Client: The target is a DUF3081 domain-containing protein from an unclassified Shewanella.

Target sequence: MHNELDIRWALSVAGKIRDQGTLISNSDDPTLEYRLGTITLETDIDGYTIKLTDGRAKLTLFFHHKYELEYPDVTAMEGFMARLHELDKQSLE

Starting nanobody, numbered sequentially like the target: QVQLQESGGGLVQSGGSLRLSCAASRNINDIEIMGWYRQAPGNQRELVASISRNGRTRYVDSVKGRFTISRDIAENTVYLQMNSLNPEDTAVYYCKGFRISRRDFGAYWGKGTQVTVSS

Structure prediction before any mutation:
């Protein structure tokens, strides 16, 4: 299940967060962060990955349809995925 | 797709100044981070300075106080003002942009401009 994440879907959700989220910056790092709901989209200053996180799970998207999903337990992973699906369902134009 | 075109490189004496420009083919408000990297012969390309979409900047320690990154949104251009140049600053300088869209994300590079600092 989690090994077959739809990368195009995940990128679409990231784009919604980028478009409609609140831009937040850490004073110590020029990395850009966007927050929509409980999900944060983080950018890598070197420009090769983007990350989505709810503070417990983290989805890293790489070039060429690769990803890594990190989580402490299944409950955290399932909650994270549910929150992404909730953002995806919101009517966002 | 973003096309980036650097200009402003050249030969300068130690202690001198140069200003590099990077013109973008897309509104730079749509680019998350733009920056300058440099590569001397035999070395890896390294970050020099970056500016994020919200205007925040970062510099590597070796250039702090000497280099200033800035941008002109109306001209879709990012600048690197380089003061107090020394021979160790000699390199090809590349402009880089990082953009996120709903369809893809990625880095875009210019072709580079040579900066040579003579002793």
């Amino acid at each position: 299940m989690h090994n077959e994440l739809d990368i195009r879907w995940a990128l679409s959700v990231a784009g919604k967060i980028r478009d409609q989220g609140t831009l937040i910056s850490n004073s110590d790092d020029p990395t850009l962060e966007y927050r929509l709901g409980t999900i944060t989209l983080e950018t890598d200053i070197d420009g090769y990955t983007i990350k989505l996180t709810d503070g417990r799970a983290k989805l890293t998207l790489f070039f060429h349809h690769k990803y890594e999903l990190e989580y402490p337990d299944v409950t955290a992973m399932e909650g994270f995925m549910a929150r992404l699906h909730e953002l995806d369902k919101q009517s966002l134009e | 797709q973003v096309q980036l075109q650097e200009s402003g490189g050249g030969l300068v004496q130690s202690g001198g100044s140069l200003r590099l420009s990077c013109a973008a083919s897309r509104n730079i408000n749509d680019i998350e981070i733009m920056g300058w990297y440099r590569q001397a012969p035999g070395n890896q390309r390294e970050l020099v300075a970056s500016i994020s979409r919200n205007g925040r900047t970062r510099y590597v320690d070796s250039v702090k106080g000497r280099f200033t990154i800035s941008r002109d949104i109306a001209e879709n251009t990012v600048y690197l003002q380089m003061n107090s140049l020394n021979p160790e600053d000699t390199a090809v300088y590349y402009c880089k942009g990082f953009r996120i869209s709903r369809r893809d994300f990625g880095a875009y590079w210019g072709k580079g401009t040579q900066v040579t600092v003579s002793s």

Consultant: All structures and binding changes here are computed, and none is confirmed by measurement.

Client: Binder S50 in CDR2 grazes target I45, and I100 in CDR3 packs against target I50. Tell me what S50G/I100L does to affinity.

Consultant: It leaves predicted affinity about unchanged, so the starting design stays the template. G50 makes no steady contact, while L100 meets target R18 and L41, suggesting leucine is an acceptable hydrophobic substitute.

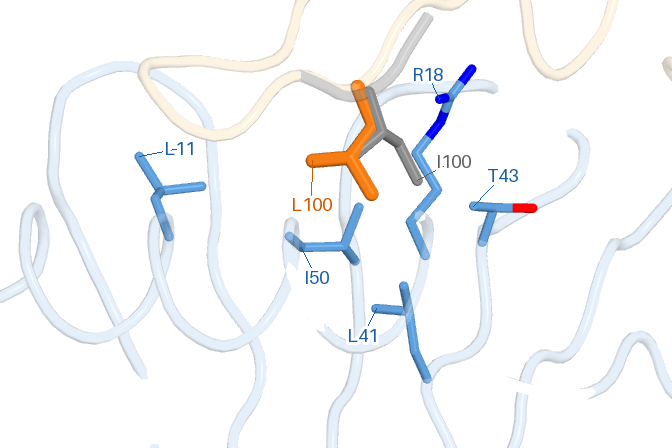
I100L near target R18, L41 and I50, with the old side chain gray, the new orange and target residues blue. In every panel, a dashed line is a polar contact in that particular model; only those that persist from model to model count as bonds in the text.

Client: E32 in CDR1 salt-bridges target R18 and hydrogen-bonds Y34; A107 in CDR3 brushes target G47. Describe how E32D/A107N binds compared with the template.

Consultant: More tightly, by prediction, and it becomes the template. The shorter D32 keeps both bonds and packs against target L32 and Y34, while N107 hydrogen-bonds the target's G47 backbone. Either mutation could be responsible.

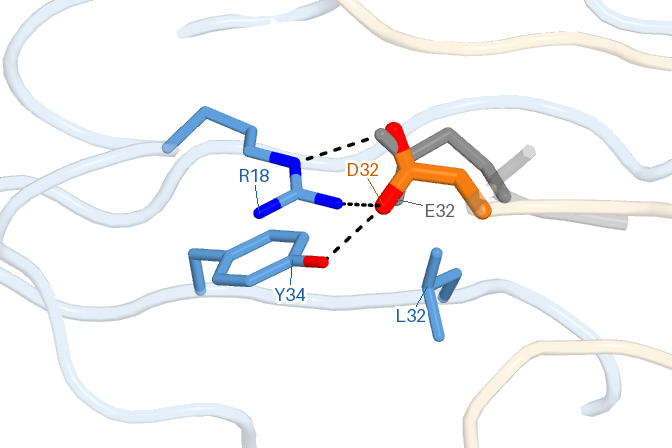
E32D beside target R18, L32 and Y34.

Client: N54 in CDR2 rests on target L32, and I100 now touches target R18, L41 and I50. Any binding penalty from N54S/I100E?

Consultant: Yes, a large predicted penalty, with no reliable pose to inspect. Burying a carboxylate among hydrophobic side chains is probably costly, though N54S may contribute.

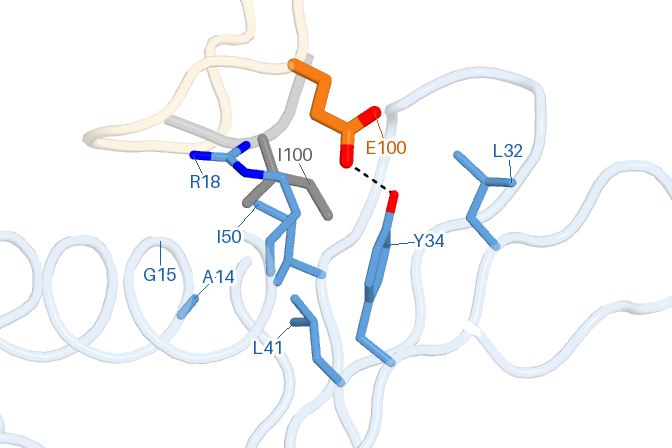
I100E with target R18, L41 and I50.

Client: S52 in CDR2 skims target L32, and S101 in CDR3 skims target L11 and G15. Rank S52F/S101T against the template.

Consultant: The variant appears stronger in the model and becomes the template. F52 lies against target P30, L32 and I45, while T101 remains peripheral. Covering that hydrophobic patch plausibly helps, although neither mutation is isolated.

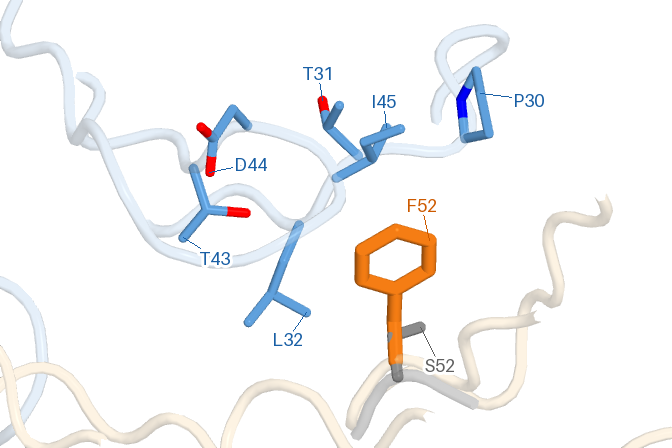
S52F with target P30, L32 and I45.

Client: N54 touches target L32, and F98 in CDR3 contacts target G47 and I50. If you tried N54L/F98I, what would you anticipate?

Consultant: A steep decline in predicted binding. L54 meets target L23, and I98 touches target D46 and G47 but misses I50. Isoleucine may lack the ring's reach, or leucine may suit position 54 poorly.

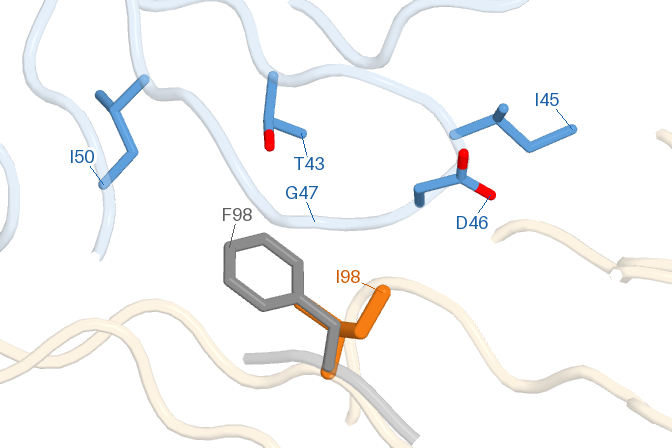
F98I near target D46, G47 and I50.

Client: K96 in CDR3 hydrogen-bonds the target's D46 backbone; I100 contacts target R18, L41, T43 and I50. With K96R/I100M, does the binder hold on differently?

Consultant: Yes, it is predicted to lose much of its hold. R96 keeps the bond and M100 loses only target T43, while binder R99 loses its salt bridge to target D19. These modest shifts don't clearly explain the drop.

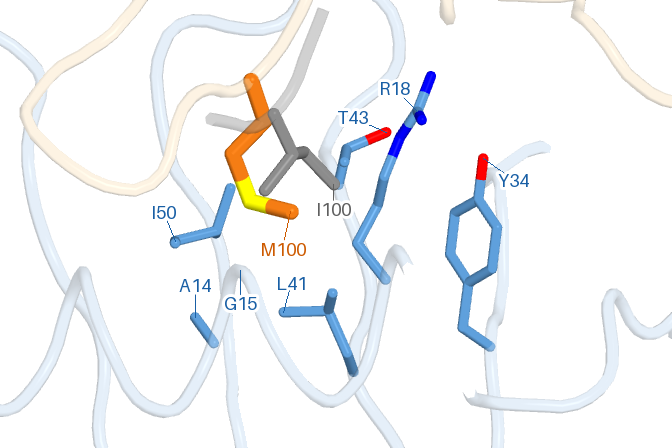
I100M among target R18, L41, T43 and I50.

Client: S50 now hydrogen-bonds the target's I45 backbone, and N54 still rests on target L32. Tell me what S50R/N54D does to affinity.

Consultant: It raises predicted affinity, giving a new template. R50 packs on target I45 and hydrogen-bonds the P30 backbone. D54 touches target L23 and hydrogen-bonds S25, and binder R58 bonds to the target's S27 backbone. Together they seem to anchor CDR2 better along this loop.

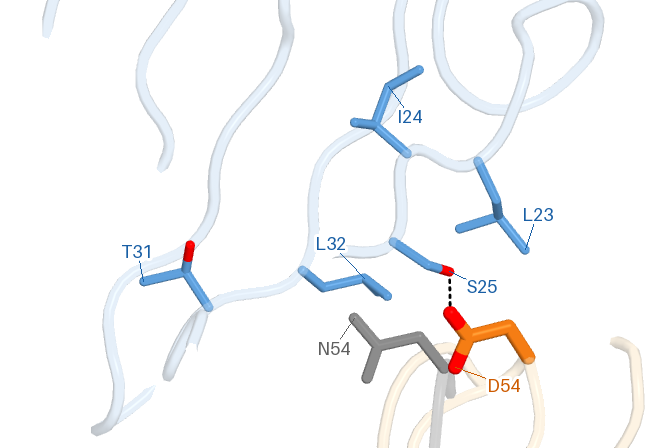
N54D near target L23, S25 and L32.

Client: K96 bonds to the target's D46 backbone; F105 in CDR3 nestles among target L11, Y48, T49, I50, L61, F62 and F63. Describe how K96M/F105W compares with the template.

Consultant: It is predicted to bind far more weakly. Methionine cannot donate lysine's hydrogen bond and makes no steady contact. W105 keeps most of the packing and bonds to the target's Y48 backbone, so losing lysine may matter more, though the larger ring could also fit badly.

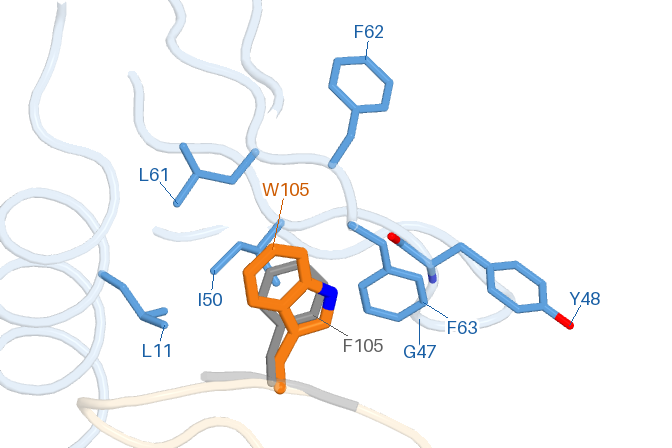
F105W among target L11, Y48, I50 and F62.

Client: In CDR2, R53 hydrogen-bonds target Y34 near the like-charged R18, and R56 lies against target S25. Any penalty from R53N/R56K?

Consultant: Yes, a heavy one is predicted. N53 makes only glancing contact, and binder D30 loses its salt bridge to target R18. K56 bonds to the target's N26, D29 and T31 backbone, which apparently cannot compensate.

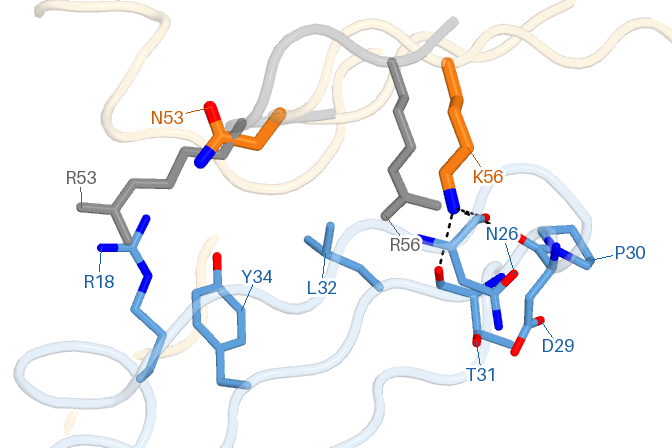
R53N/R56K near target R18, N26, D29 and Y34.

Client: R102 in CDR3 packs on target G15 and K16, salt-bridges D19 and shares a backbone bond with S12. F105 fills its hydrophobic pocket. Rank R102K/F105L against the template.

Consultant: The template binds far more strongly in the model. K102 keeps the charge but merely brushes target R8 and L11, and L105 retains only target T49, I50 and F62. Two anchors seem to loosen together.

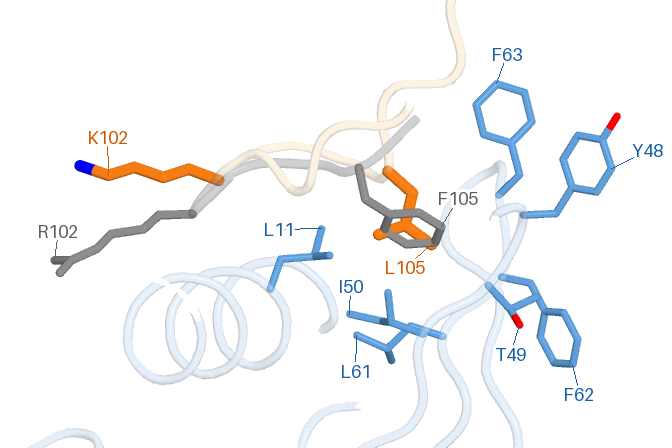
R102K/F105L with target L11, T49, I50 and F62.

Client: D54 touches target L23 and bonds to S25; F105 spans the pocket from target L11 to F63. What would you anticipate from D54N/F105I?

Consultant: A large predicted decline. N54 keeps both contacts, whereas I105 loses target Y48, L61, F62 and F63. An underfilled pocket is the likelier cause, though the lost charge may count.

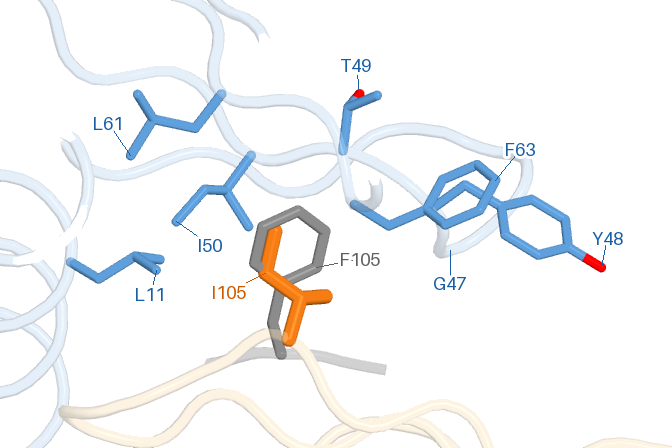
F105I near target L11, I50, L61 and F63.

Client: R56 leans on target S25, and F105 sits against target I50, L61 and their neighbors. Does swapping in R56P/F105R change the hold?

Consultant: Yes, the predicted hold is far weaker, and no trustworthy pose emerges. A charge probably suits that greasy pocket poorly, and proline may distort CDR2.

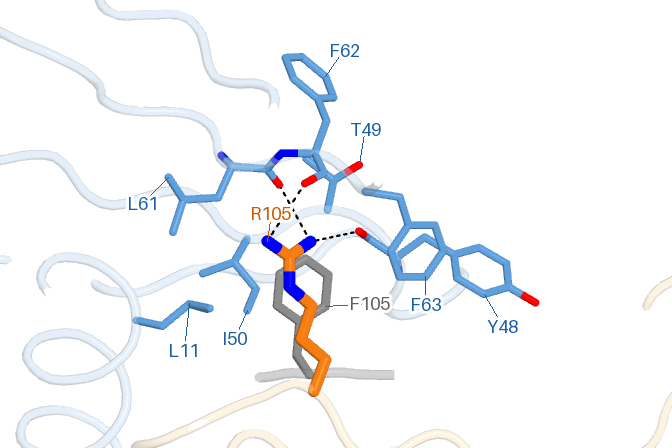
F105R with target L11, I50, L61 and F62.

Client: D30 in CDR1 holds target R18 by a salt bridge and a backbone hydrogen bond; I100 packs on target R18, L41 and I50. Tell me what D30F/I100V does to affinity.

Consultant: It sharply lowers predicted affinity. F30 keeps the backbone bond but cannot pair charges, and the shorter V100 misses target L41. Either loss could matter.

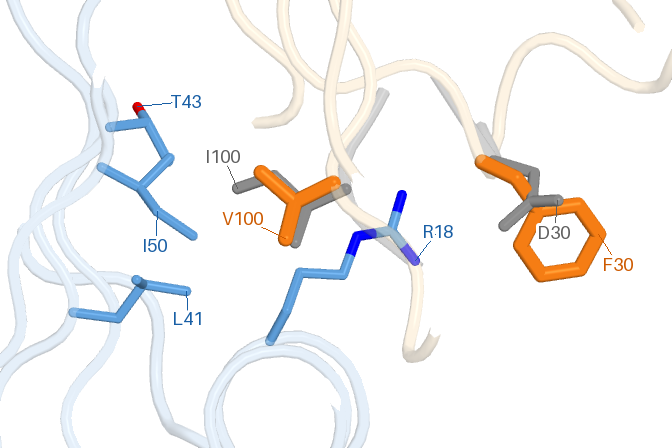
D30F/I100V near target R18, L41 and I50.

Client: T101 grazes target L11 and G15, while R102 lies along that helix and pairs with target D19. Describe how T101A/R102S compares with the template.

Consultant: It is expected to bind much more weakly. A101 stays peripheral and S102 has no steady contact. Binder R99 picks up target D19, but that apparently cannot replace R102's combined packing and charge pairing.

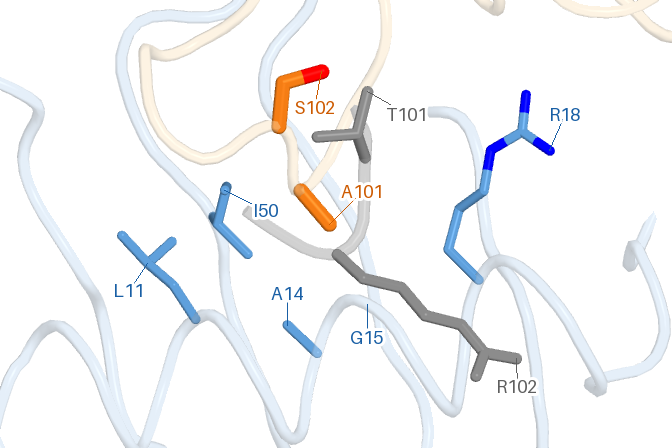
T101A/R102S near target L11, G15 and R18, with the old binder laid onto the new pose.

Client: R53 bonds to target Y34 close to R18, and D104 in CDR3 brushes target L11. Any penalty from R53K/D104T?

Consultant: None predicted, and no bonus either, so the template stays. K53 remains near target R18 without the Y34 bond, and T104 hardly touches the target. That bond seems dispensable, so its loss alone is unlikely to explain the R53N/R56K result.

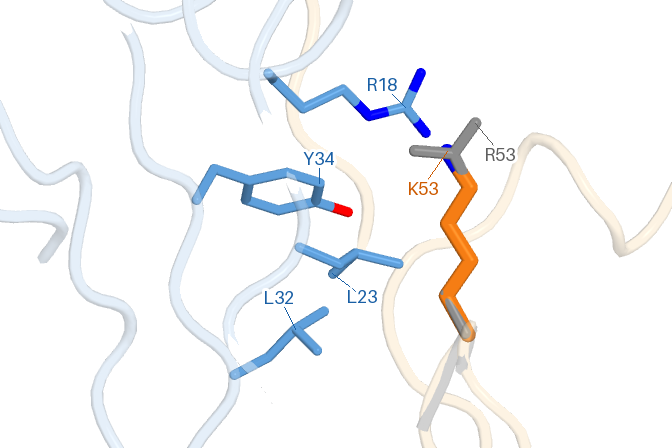
R53K beside target R18 and Y34.

Client: D54 contacts target L23 and S25; R102 contacts target S12, G15, K16 and D19. Rank D54R/R102V against the template.

Consultant: The template is predicted to be far stronger, and the variant has no dependable pose. Valine cannot salt-bridge target D19, and arginine at 54 may repel the binder's nearby arginines.

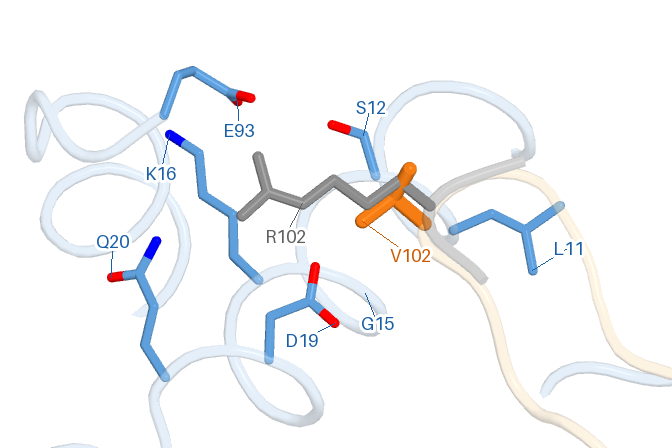
R102V near target G15, K16 and D19, with the variant laid onto the earlier design's pose.

Client: Which design comes out best overall?

Consultant: The template carrying E32D/S50R/S52F/N54D/S101T/A107N, predicted to bind far better than the start, with a confidently modelled interface.

Final sequence: QVQLQESGGGLVQSGGSLRLSCAASRNINDIDIMGWYRQAPGNQRELVARIFRDGRTRYVDSVKGRFTISRDIAENTVYLQMNSLNPEDTAVYYCKGFRITRRDFGNYWGKGTQVTVSS

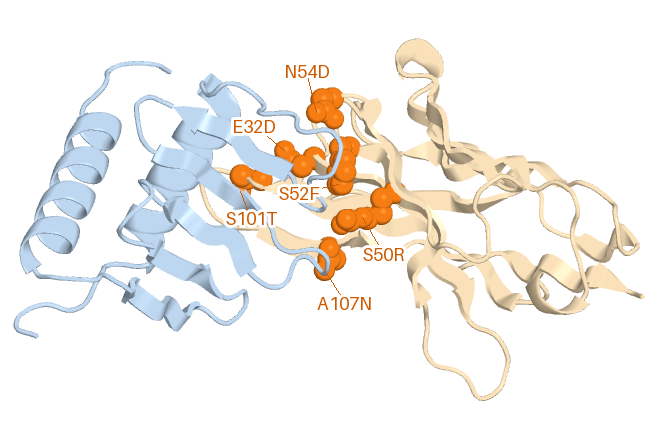
The final complex, target pale blue and binder pale orange, with side chains that differ from the start as orange spheres.

Client: What does this target want from a binder?

Consultant: Mutations come in pairs, so individual preferences are inferences. In CDR3, the predictions favor phenylalanine at 105 for the pocket around target L11, I50 and F62, another at 98, and isoleucine or perhaps leucine at 100. They favor R102 pairing with target D19, and K96 and N107 bonding to the target's backbone around D46.

In CDR1, they favor aspartates at 30 and 32 around target R18. In CDR2, they favor F52 against target L32, with R50, D54, R56 and R58 along the target's loops. Position 53 appears to accept lysine, and 104 threonine.

They disfavor charges at the hydrophobic positions 100 and 105, smaller side chains at 98 and 105, and replacing D30, K96 or R102, even with a similar residue at the latter two.